# A minibinder against an Enterobacteriaceae DUF2591 protein

The target is a DUF2591 domain-containing protein from Enterobacteriaceae, and the sequence shown may be one domain of it. The site spans several strands, a short helical stretch and the surrounding loops.

Target sequence: MTKVDASQLTGAALDWAVAKALGYTIFMANHDCGPYCWPGNGHLAALTSQHTVIIVGVTGHISIEGPDNVETWQPTTKWCQCGPLITRYLIELSHELVGNDKSVWYGHSDMLDEWYSATSPTVAVCIAAVITMLGKSVEVPTELLKE

Starting minibinder, 89 residues: GEVLFQIDLTDEEKLAVYKLLAIFLGKDLSEVKEMFPSKEYYNSPESDNLYVIAKNDFYEINQKGNVSLLGSDETPEEVLSDYELVPNQ

The two are predicted to dock like this:
Amino acid sequence: MTKVDASQLTGAALDWAVAKALGYTIFMANHDCGPYCWPGNGHLAALTSQHTVIIVGVTGHISIEGPDNVETWQPTTKWCQCGPLITRYLIELSHELVGNDKSVWYGHSDMLDEWYSATSPTVAVCIAAVITMLGKSVEVPTELLKE
Amino acid sequence: GEVLFQIDLTDEEKLAVYKLLAIFLGKDLSEVKEMFPSKEYYNSPESDNLYVIAKNDFYEINQKGNVSLLGSDETPEEVLSDYELVPNQ
Repeated sequence: MTKVDASQLTGAALDWAVAKALGYTIFMANHDCGPYCWPGNGHLAALTSQHTVIIVGVTGHISIEGPDNVETWQPTTKWCQCGPLITRYLIELSHELVGNDKSVWYGHSDMLDEWYSATSPTVAVCIAAVITMLGKSVEVPTELLKE
Repeated sequence: GEVLFQIDLTDEEKLAVYKLLAIFLGKDLSEVKEMFPSKEYYNSPESDNLYVIAKNDFYEINQKGNVSLLGSDETPEEVLSDYELVPNQ
């Protein structure tokens, strides 16, 4: 785990931090006992996933797994995962044009003391949500901070 | 080499394998079902692992549900030569 400035989070580290802020159970592949176990003797026993969980793979890919589905967990790029954060944390979005075709996006909520900037609106929402719930300094798995 | 016996899995167990492969490959469940519409499953009397052959990929799944890719599209016979596969009758 590495302590970082939440306003500087991007990519998988930010995706992870959003899952943490939302209170998901998070499994790290090859580090934790996952939601499934193979008990031996030719039988697959599963810890039945009765709840949605987050799984960080060995390559750093993050999955969200439910009883009947698995998909990529990436609220920094997927609006269907990001959008609920706006309602849950009452997040305001704004933007500023910084050239002919470039924008800087800003995320905020009444619980925050400033607006947090990002290159995309989904990232701005995610940063605002993370800071709202976890504060300006967060611990993230070091393996998710690679470039 | 190690002898692997082909087994049949229930639909629930097959879904669990699809999920584990999706997590390992970093893909959605639907993508993995399209990639691997059918799979062969094997166990070993010498280990608690489940072995899966899907297309040209050979996977090992241990008791914790951790997936390892033992062999892929390249020369699968090099990896499979360490194993004897006994088909289900």

All structures and binding effects described here are predicted by computation, and none is measured. Each mutant is built on the best design so far, called the reference, and compared with it.

At the start, the binder's first helix lies against target Tyr36, Leu44, Ile55, Glu65 and Val70. Its second helix begins beside target Val70, while its strands and a connecting loop reach target Asn30, Trp38 and Gly42.

## The first helix beside target Glu65 and Val70

The first mutant carries A22Y, and predicted affinity falls sharply. Binder Ala22, in the first helix, rests against target Val70, whereas the tyrosine version cannot be placed on the target with confidence. A space that suits a methyl group probably has no room for an aromatic ring. Alanine stays.

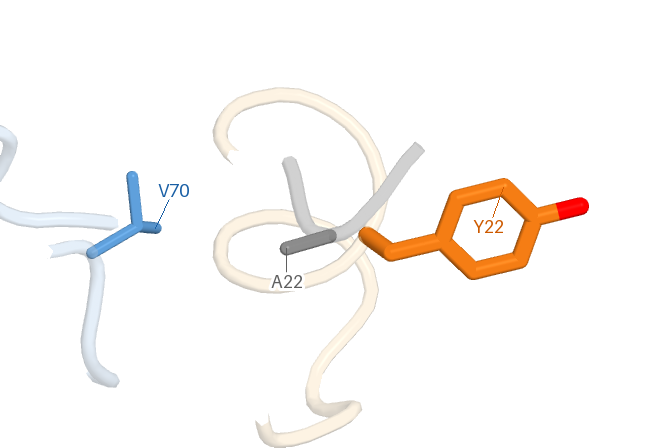
A22Y overlaid on the reference pose beside target Val70, with the old side chain gray, the new one orange and the target blue. The close-ups each come from a single predicted structure, whose polar contacts are dashed; only those that persist from model to model count as bonds in the text.

K19R, in the same helix, is expected to hurt greatly. Binder Lys19 forms a salt bridge with target Glu65, hydrogen bonds to Tyr36 and the backbone of Gly66 and Pro67, and lies against Asp68 and Val70. Arginine keeps the positive charge, yet no reliable complex emerges. This suggests that the site fits lysine's compact ammonium group better than a broad, flat guanidinium group.

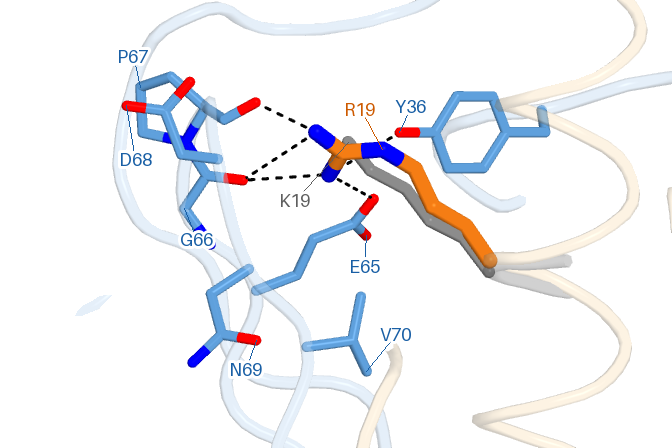
K19R with target Tyr36 and the stretch from Glu65 to Val70.

## The binder's sheet and the target loops at Asn30 and Trp38

With L9F, L20F, N43G and Q63L together, predicted affinity falls. Binder loop residue Gln63 hydrogen bonds to the backbone of target Trp38 and Pro39; leucine still touches Trp38 but loses those bonds. In the first helix, Phe20 meets target Trp38 where Leu20 meets Tyr36. Strand position 43 gives up target Gly42, loop position 9 remains unengaged, and binder Asn66 loses target Asn30. The missing hydrogen bonds may matter, but no replacement is tested alone.

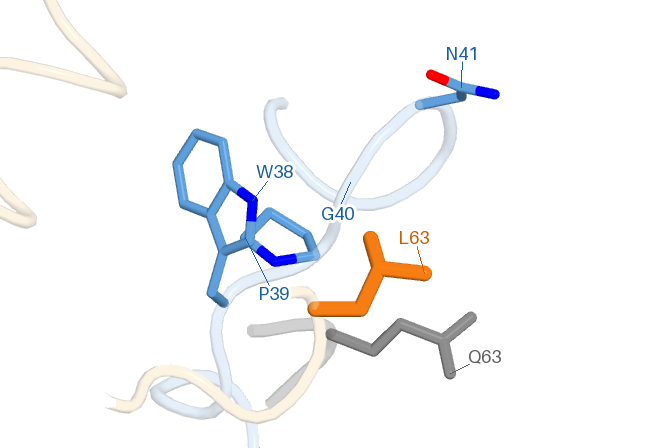
Q63L beside target Trp38, Pro39, Gly40 and Asn41.

N62Y, in the fourth strand, is expected to hurt. Binder Asn62 only grazes target Trp38, and the tyrosine finds no lasting partner. The binder shifts, gaining contacts with target Leu47 and Thr72 while losing others, including the contact of its Leu20 with target Tyr36 and the backbone hydrogen bond from its Asp48 to target Trp38. The larger side chain seems to disturb how the whole binder sits.

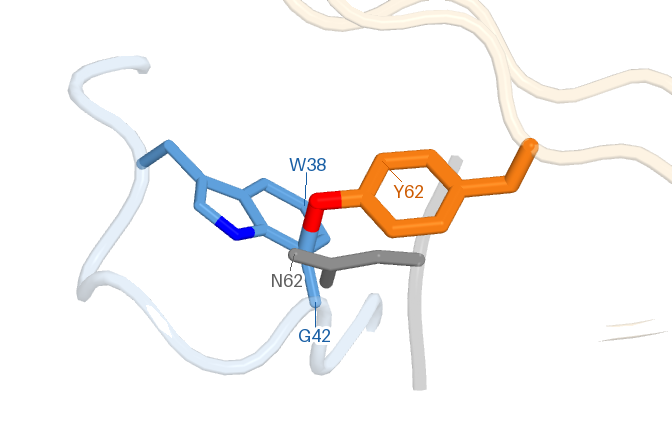
N62Y near target Trp38 and Gly42, with the old binder overlaid on the new pose.

Predicted affinity rises with N66Y, in the fifth strand. Binder Asn66 touches and hydrogen bonds to target Asn30. Tyrosine reaches further, lying against Asn30, His31 and Cys33 and hydrogen bonding to the backbone of Asn30 and His31. A broad ring with a polar tip plausibly suits this loop, which offers both surface to cover and accessible backbone groups. Elsewhere, binder Lys19 loses touch with target Asp68, and binder Asp28 no longer sits close to the like charge of target Glu71. This mutant becomes the reference.

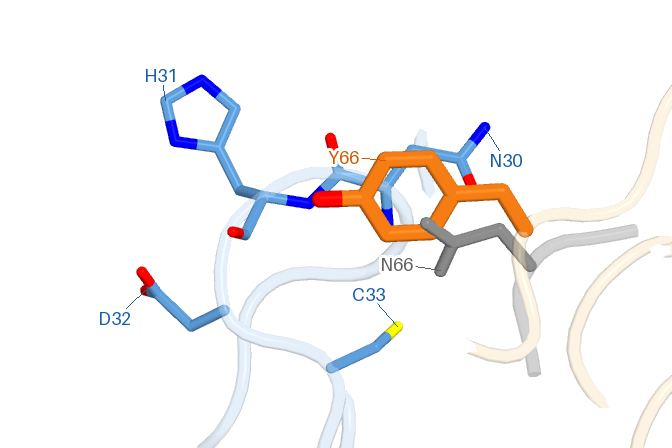
N66Y with target Asn30, His31, Asp32 and Cys33.

## Across the face, from target His31 to Val70

The combination K19G, I61V, K64G and Y66M is expected to hurt severely. In the reference, binder Lys19 pairs with target Glu65 and Tyr66 covers the loop around target His31. Strand residue Ile61 brushes target Trp38, and loop residue Lys64 brushes Cys33 and Tyr36. The mutant has no dependable placement. Losing the Lys19 and Tyr66 side chains is a likely cause, though the effects cannot be separated.

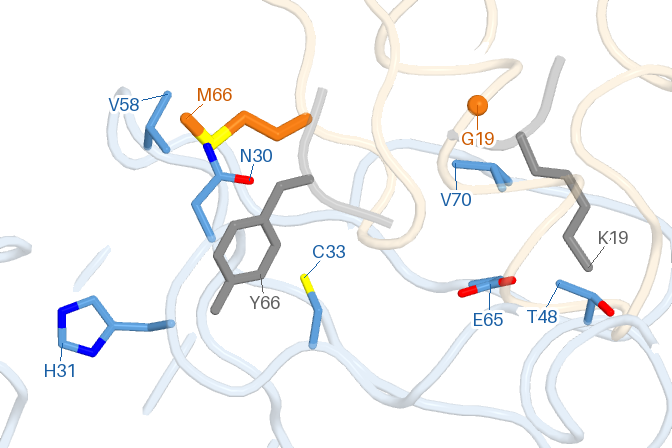
K19G and Y66M overlaid on the reference pose, with target Asn30, His31, Cys33, Glu65 and Val70.

For I7F, E12D, L15E and K27R, predicted affinity falls steeply. Binder positions 7 and 12 have no stable partner before or after. Helix position 15 loses its light touch on target Pro67 and Asp68, and loop position 27 still skims Val70 but no longer His61. Binder Ala16 gains target Tyr36, but Ile23 loses target Val70 and Tyr66 loses its hydrogen bond to target His31. Repulsion between the new Glu15 and target Asp68 is possible, although the contacts explain so large a fall only in part.

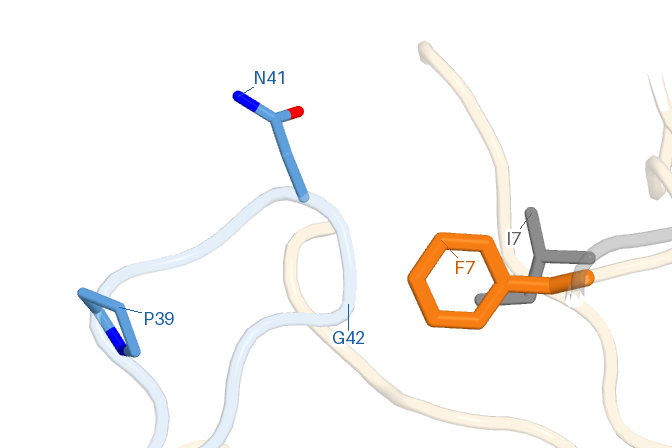
I7F with target Pro39, Asn41 and Gly42.

A mutant bearing I7H, K19L, G26A and V67M is expected to hurt binding badly. Its position on the target is uncertain, so only the old contacts offer clues. Binder Ile7 has no steady partner, Val67 in the fifth strand skims target Asn30, and loop residue Gly26 hydrogen bonds through its backbone to target His61. Leucine at position 19 can supply neither the salt bridge nor the side-chain hydrogen bonds of lysine, which makes it a plausible contributor.

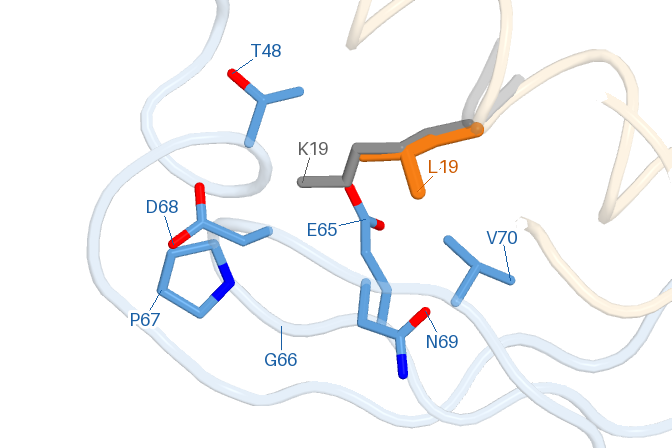
K19L overlaid on the reference pose, among target Thr48 and Glu65 through Val70.

L15R, K27L, K64I and V67M together bring a large fall in predicted affinity. All four original binder residues lie at the fringe of the interface, with only glancing contacts, yet the mutant yields no trustworthy complex. Those contacts do not explain the result.

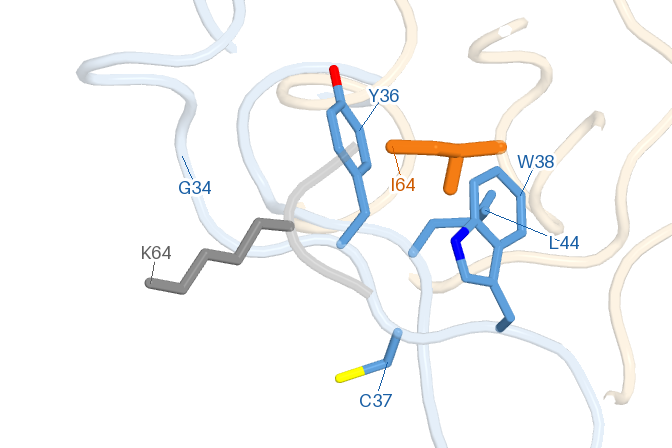
K64I overlaid on the reference pose, near target Gly34, Tyr36, Cys37, Trp38 and Leu44.

Combining D8E, L25D, S38V and Y66N is expected to hurt. Binder loop positions 8 and 38 and helix position 25 make no lasting target contact in either form. Returning position 66 to asparagine removes its hold on target Asn30, His31 and Cys33. Binder Ala16 and Lys19 pick up target Tyr36, while Asp28 again approaches the negative charge of target Glu71. The result agrees with the benefit of N66Y alone, though the other replacements may contribute.

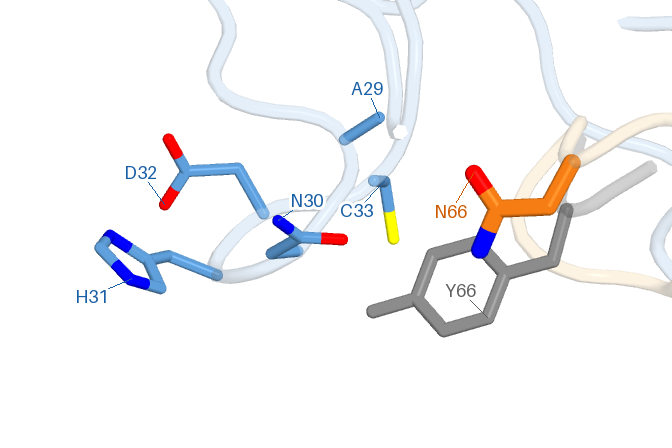
Y66N beside the target stretch from Ala29 to Cys33.

With L15Y, I23M, L29F and K64M, predicted affinity falls a long way. In the reference, binder Ile23 in the first helix sits against target Ile55 and Val70, and Leu29 in the second helix against Asn69 and Val70. Binder Leu15 and Lys64 make only faint contacts. No convincing arrangement is found for the mutant, perhaps because reshaping both hydrophobic side chains around Val70 spoils their fit.

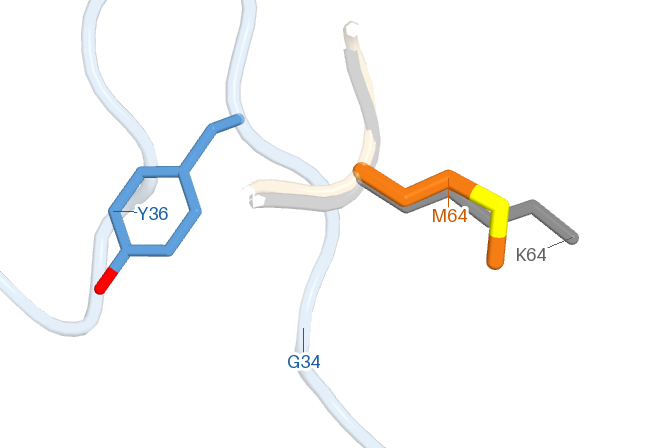
K64M overlaid on the reference pose, beside target Gly34 and Tyr36.

L29V on its own is expected to hurt. Like leucine, the binder's valine touches target Asn69 and Val70 and keeps the backbone hydrogen bond with Val70. Binder Leu15 gains target Asp68, Tyr66 gains target Ala29, and Asp28 comes near the like charge of target Glu71. The contacts give no clear cause, but the shorter, beta-branched valine may fill the space less well or suit the helix less. The reference still carries N66Y alone.

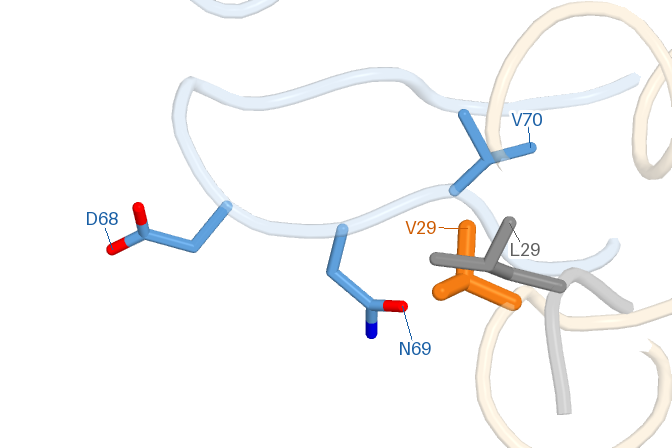
L29V with target Asp68, Asn69 and Val70.

## The target helix at Leu44 and its neighbours

When L9R, E13D, N43Y and L50N are made together, predicted affinity rises. Binder Leu9 has no steady partner, but Arg9 reaches from its loop to lie against target Leu44 and hydrogen bond to the Gly42 backbone. In the first helix, Asp13 keeps glutamate's contact with target Leu44 and adds a hydrogen bond to the Ala45 backbone. In the strands, Tyr43 gains target Gly42, and position 50 trades target Trp38 for Leu44.

Binder Lys19 also gains target Thr48 and a hydrogen bond to the Ser49 backbone, while binder Leu20 moves from target Tyr36 to Thr48. The benefit plausibly comes from enclosing hydrophobic Leu44 while satisfying nearby backbone groups, but no single replacement can take the credit. All four join Tyr66 in the new reference.

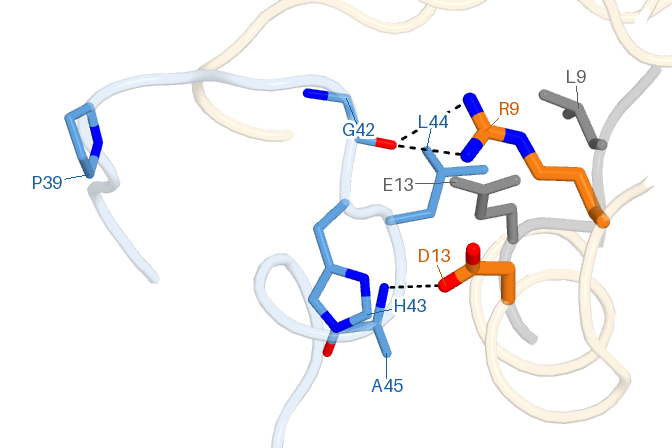
E13D and L9R with target Pro39, Gly42, His43, Leu44 and Ala45.

D13E, K19L, K64S and Y66L as a set are expected to hurt greatly. The mutant cannot be positioned reliably. Leucines at binder positions 19 and 66 lack the polar groups that engage target Glu65 and the backbone of Ser49, Gly66, Pro67 and His31. Lengthening binder Asp13 may also upset its bond to target Ala45, while Lys64 has only light contacts to lose. The loss of several polar anchors is a reasonable explanation.

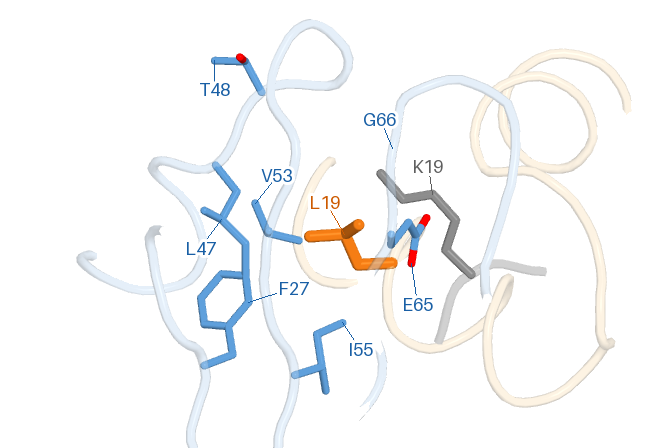
K19L among target Leu47, Thr48, Ile55, Glu65 and Gly66.

The mutant with L20R, L29V, N62P and Y66L shows a steep fall in predicted affinity. Binder Leu20 lies against target Leu47 and Thr48 in the reference, and Asn62 grazes Leu47; the mutant's contacts are too uncertain to read. Arginine may bury a charge at position 20, and proline may disrupt the fourth strand. Leu66 cannot reproduce tyrosine's hydrogen bond to target His31, and L29V is already unfavorable alone.

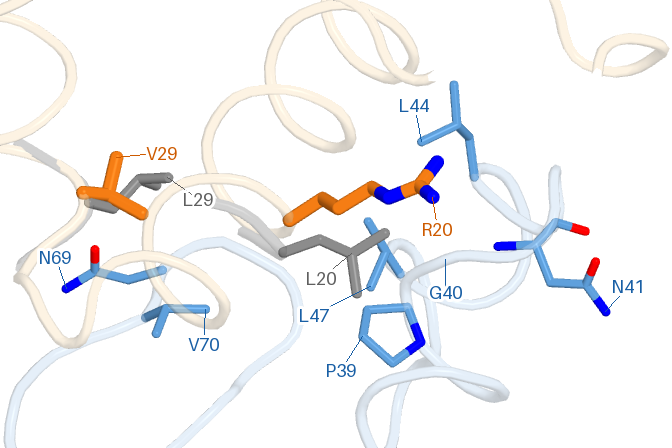
L20R and L29V with target Leu44, Leu47, Asn69 and Val70.

Together, A16E, L29T, D48A and K64L are expected to hurt severely. Binder Ala16, in the first helix, touches target Leu44, whereas glutamate meets Gly42 in a shifted complex. Binder Arg9 and Asp13 both lose Leu44, and Arg9 loses its bond to Gly42. Strand position 48 lets go of target Asn41, and position 64 stays peripheral. Thr29 keeps leucine's contacts and adds a hydrogen bond to the target Val70 backbone. One reading is that a larger, charged residue at position 16 displaces the cluster around Leu44, though it is not tested alone.

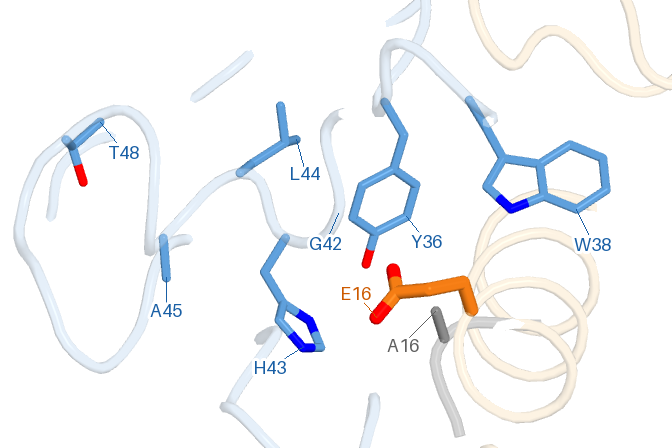
A16E with target Tyr36, Trp38, Gly42, Leu44 and Ala45.

With K19R, D28Q, N50Y and Q63P, predicted affinity falls sharply. In the reference, binder loop residue Asp28 touches target Glu71 and hydrogen bonds to the Thr72 backbone, Asn50 meets target Leu44, and Gln63 makes only slight contacts. No credible complex is obtained for the mutant. Glutamine would remove the like-charge pairing with Glu71, but any benefit is hidden in a set that includes K19R, which is very unfavorable alone. The reference is unchanged.

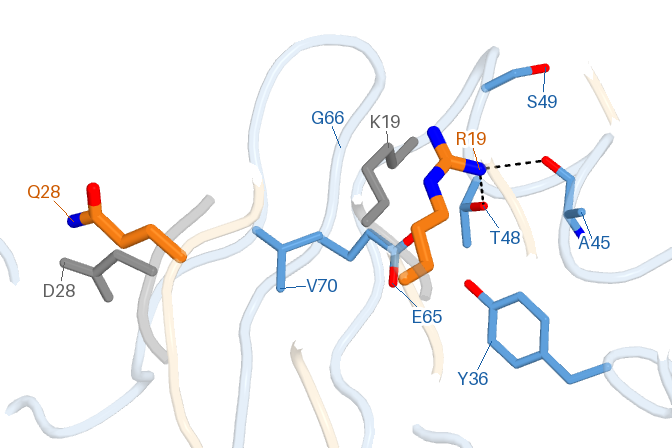
K19R and D28Q with target Thr48, Ser49, Glu65, Gly66 and Val70.

## The interface as a whole

The best design carries L9R, E13D, N43Y, L50N and N66Y. Its predicted affinity is far above that of the starting design, and its interface is modelled with confidence.

Final sequence: GEVLFQIDRTDEDKLAVYKLLAIFLGKDLSEVKEMFPSKEYYYSPESDNNYVIAKNDFYEINQKGYVSLLGSDETPEEVLSDYELVPNQ

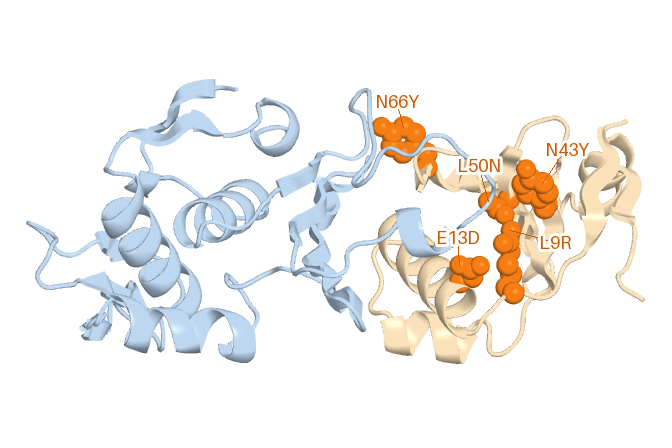
The final complex, with the target pale blue, the binder pale orange and side chains that differ from the start as orange spheres.

The predictions favor lysine at binder position 19, pairing with target Glu65 and hydrogen bonding to the surrounding backbone. Every mutant that replaces it fares far worse, even with arginine as the only change. Around target Val70, they favor a small Ala22, a hydrophobic Ile23, and leucine over valine at position 29, whose backbone pairs with the target's. At binder position 66, tyrosine is preferred to asparagine for reaching the backbone of the His31 loop.

Around target Leu44, the favored binder combines Arg9, Asp13, Tyr43 and Asn50, which are supported only as a group. Its Ala16, Val17 and Ile61 supply nonpolar contact with that leucine, and its Leu20 covers target Leu47 and Thr48.

The predictions argue against tyrosine's bulk at binder positions 22 and 62. Less directly, since the evidence comes from combined replacements, they discourage charges at positions 15, 16 and 20 and prolines at 62 and 63. Overall, they favor a binder that fits closely around target Val70 and Leu44 and offers polar groups to Glu65 and the nearby backbone.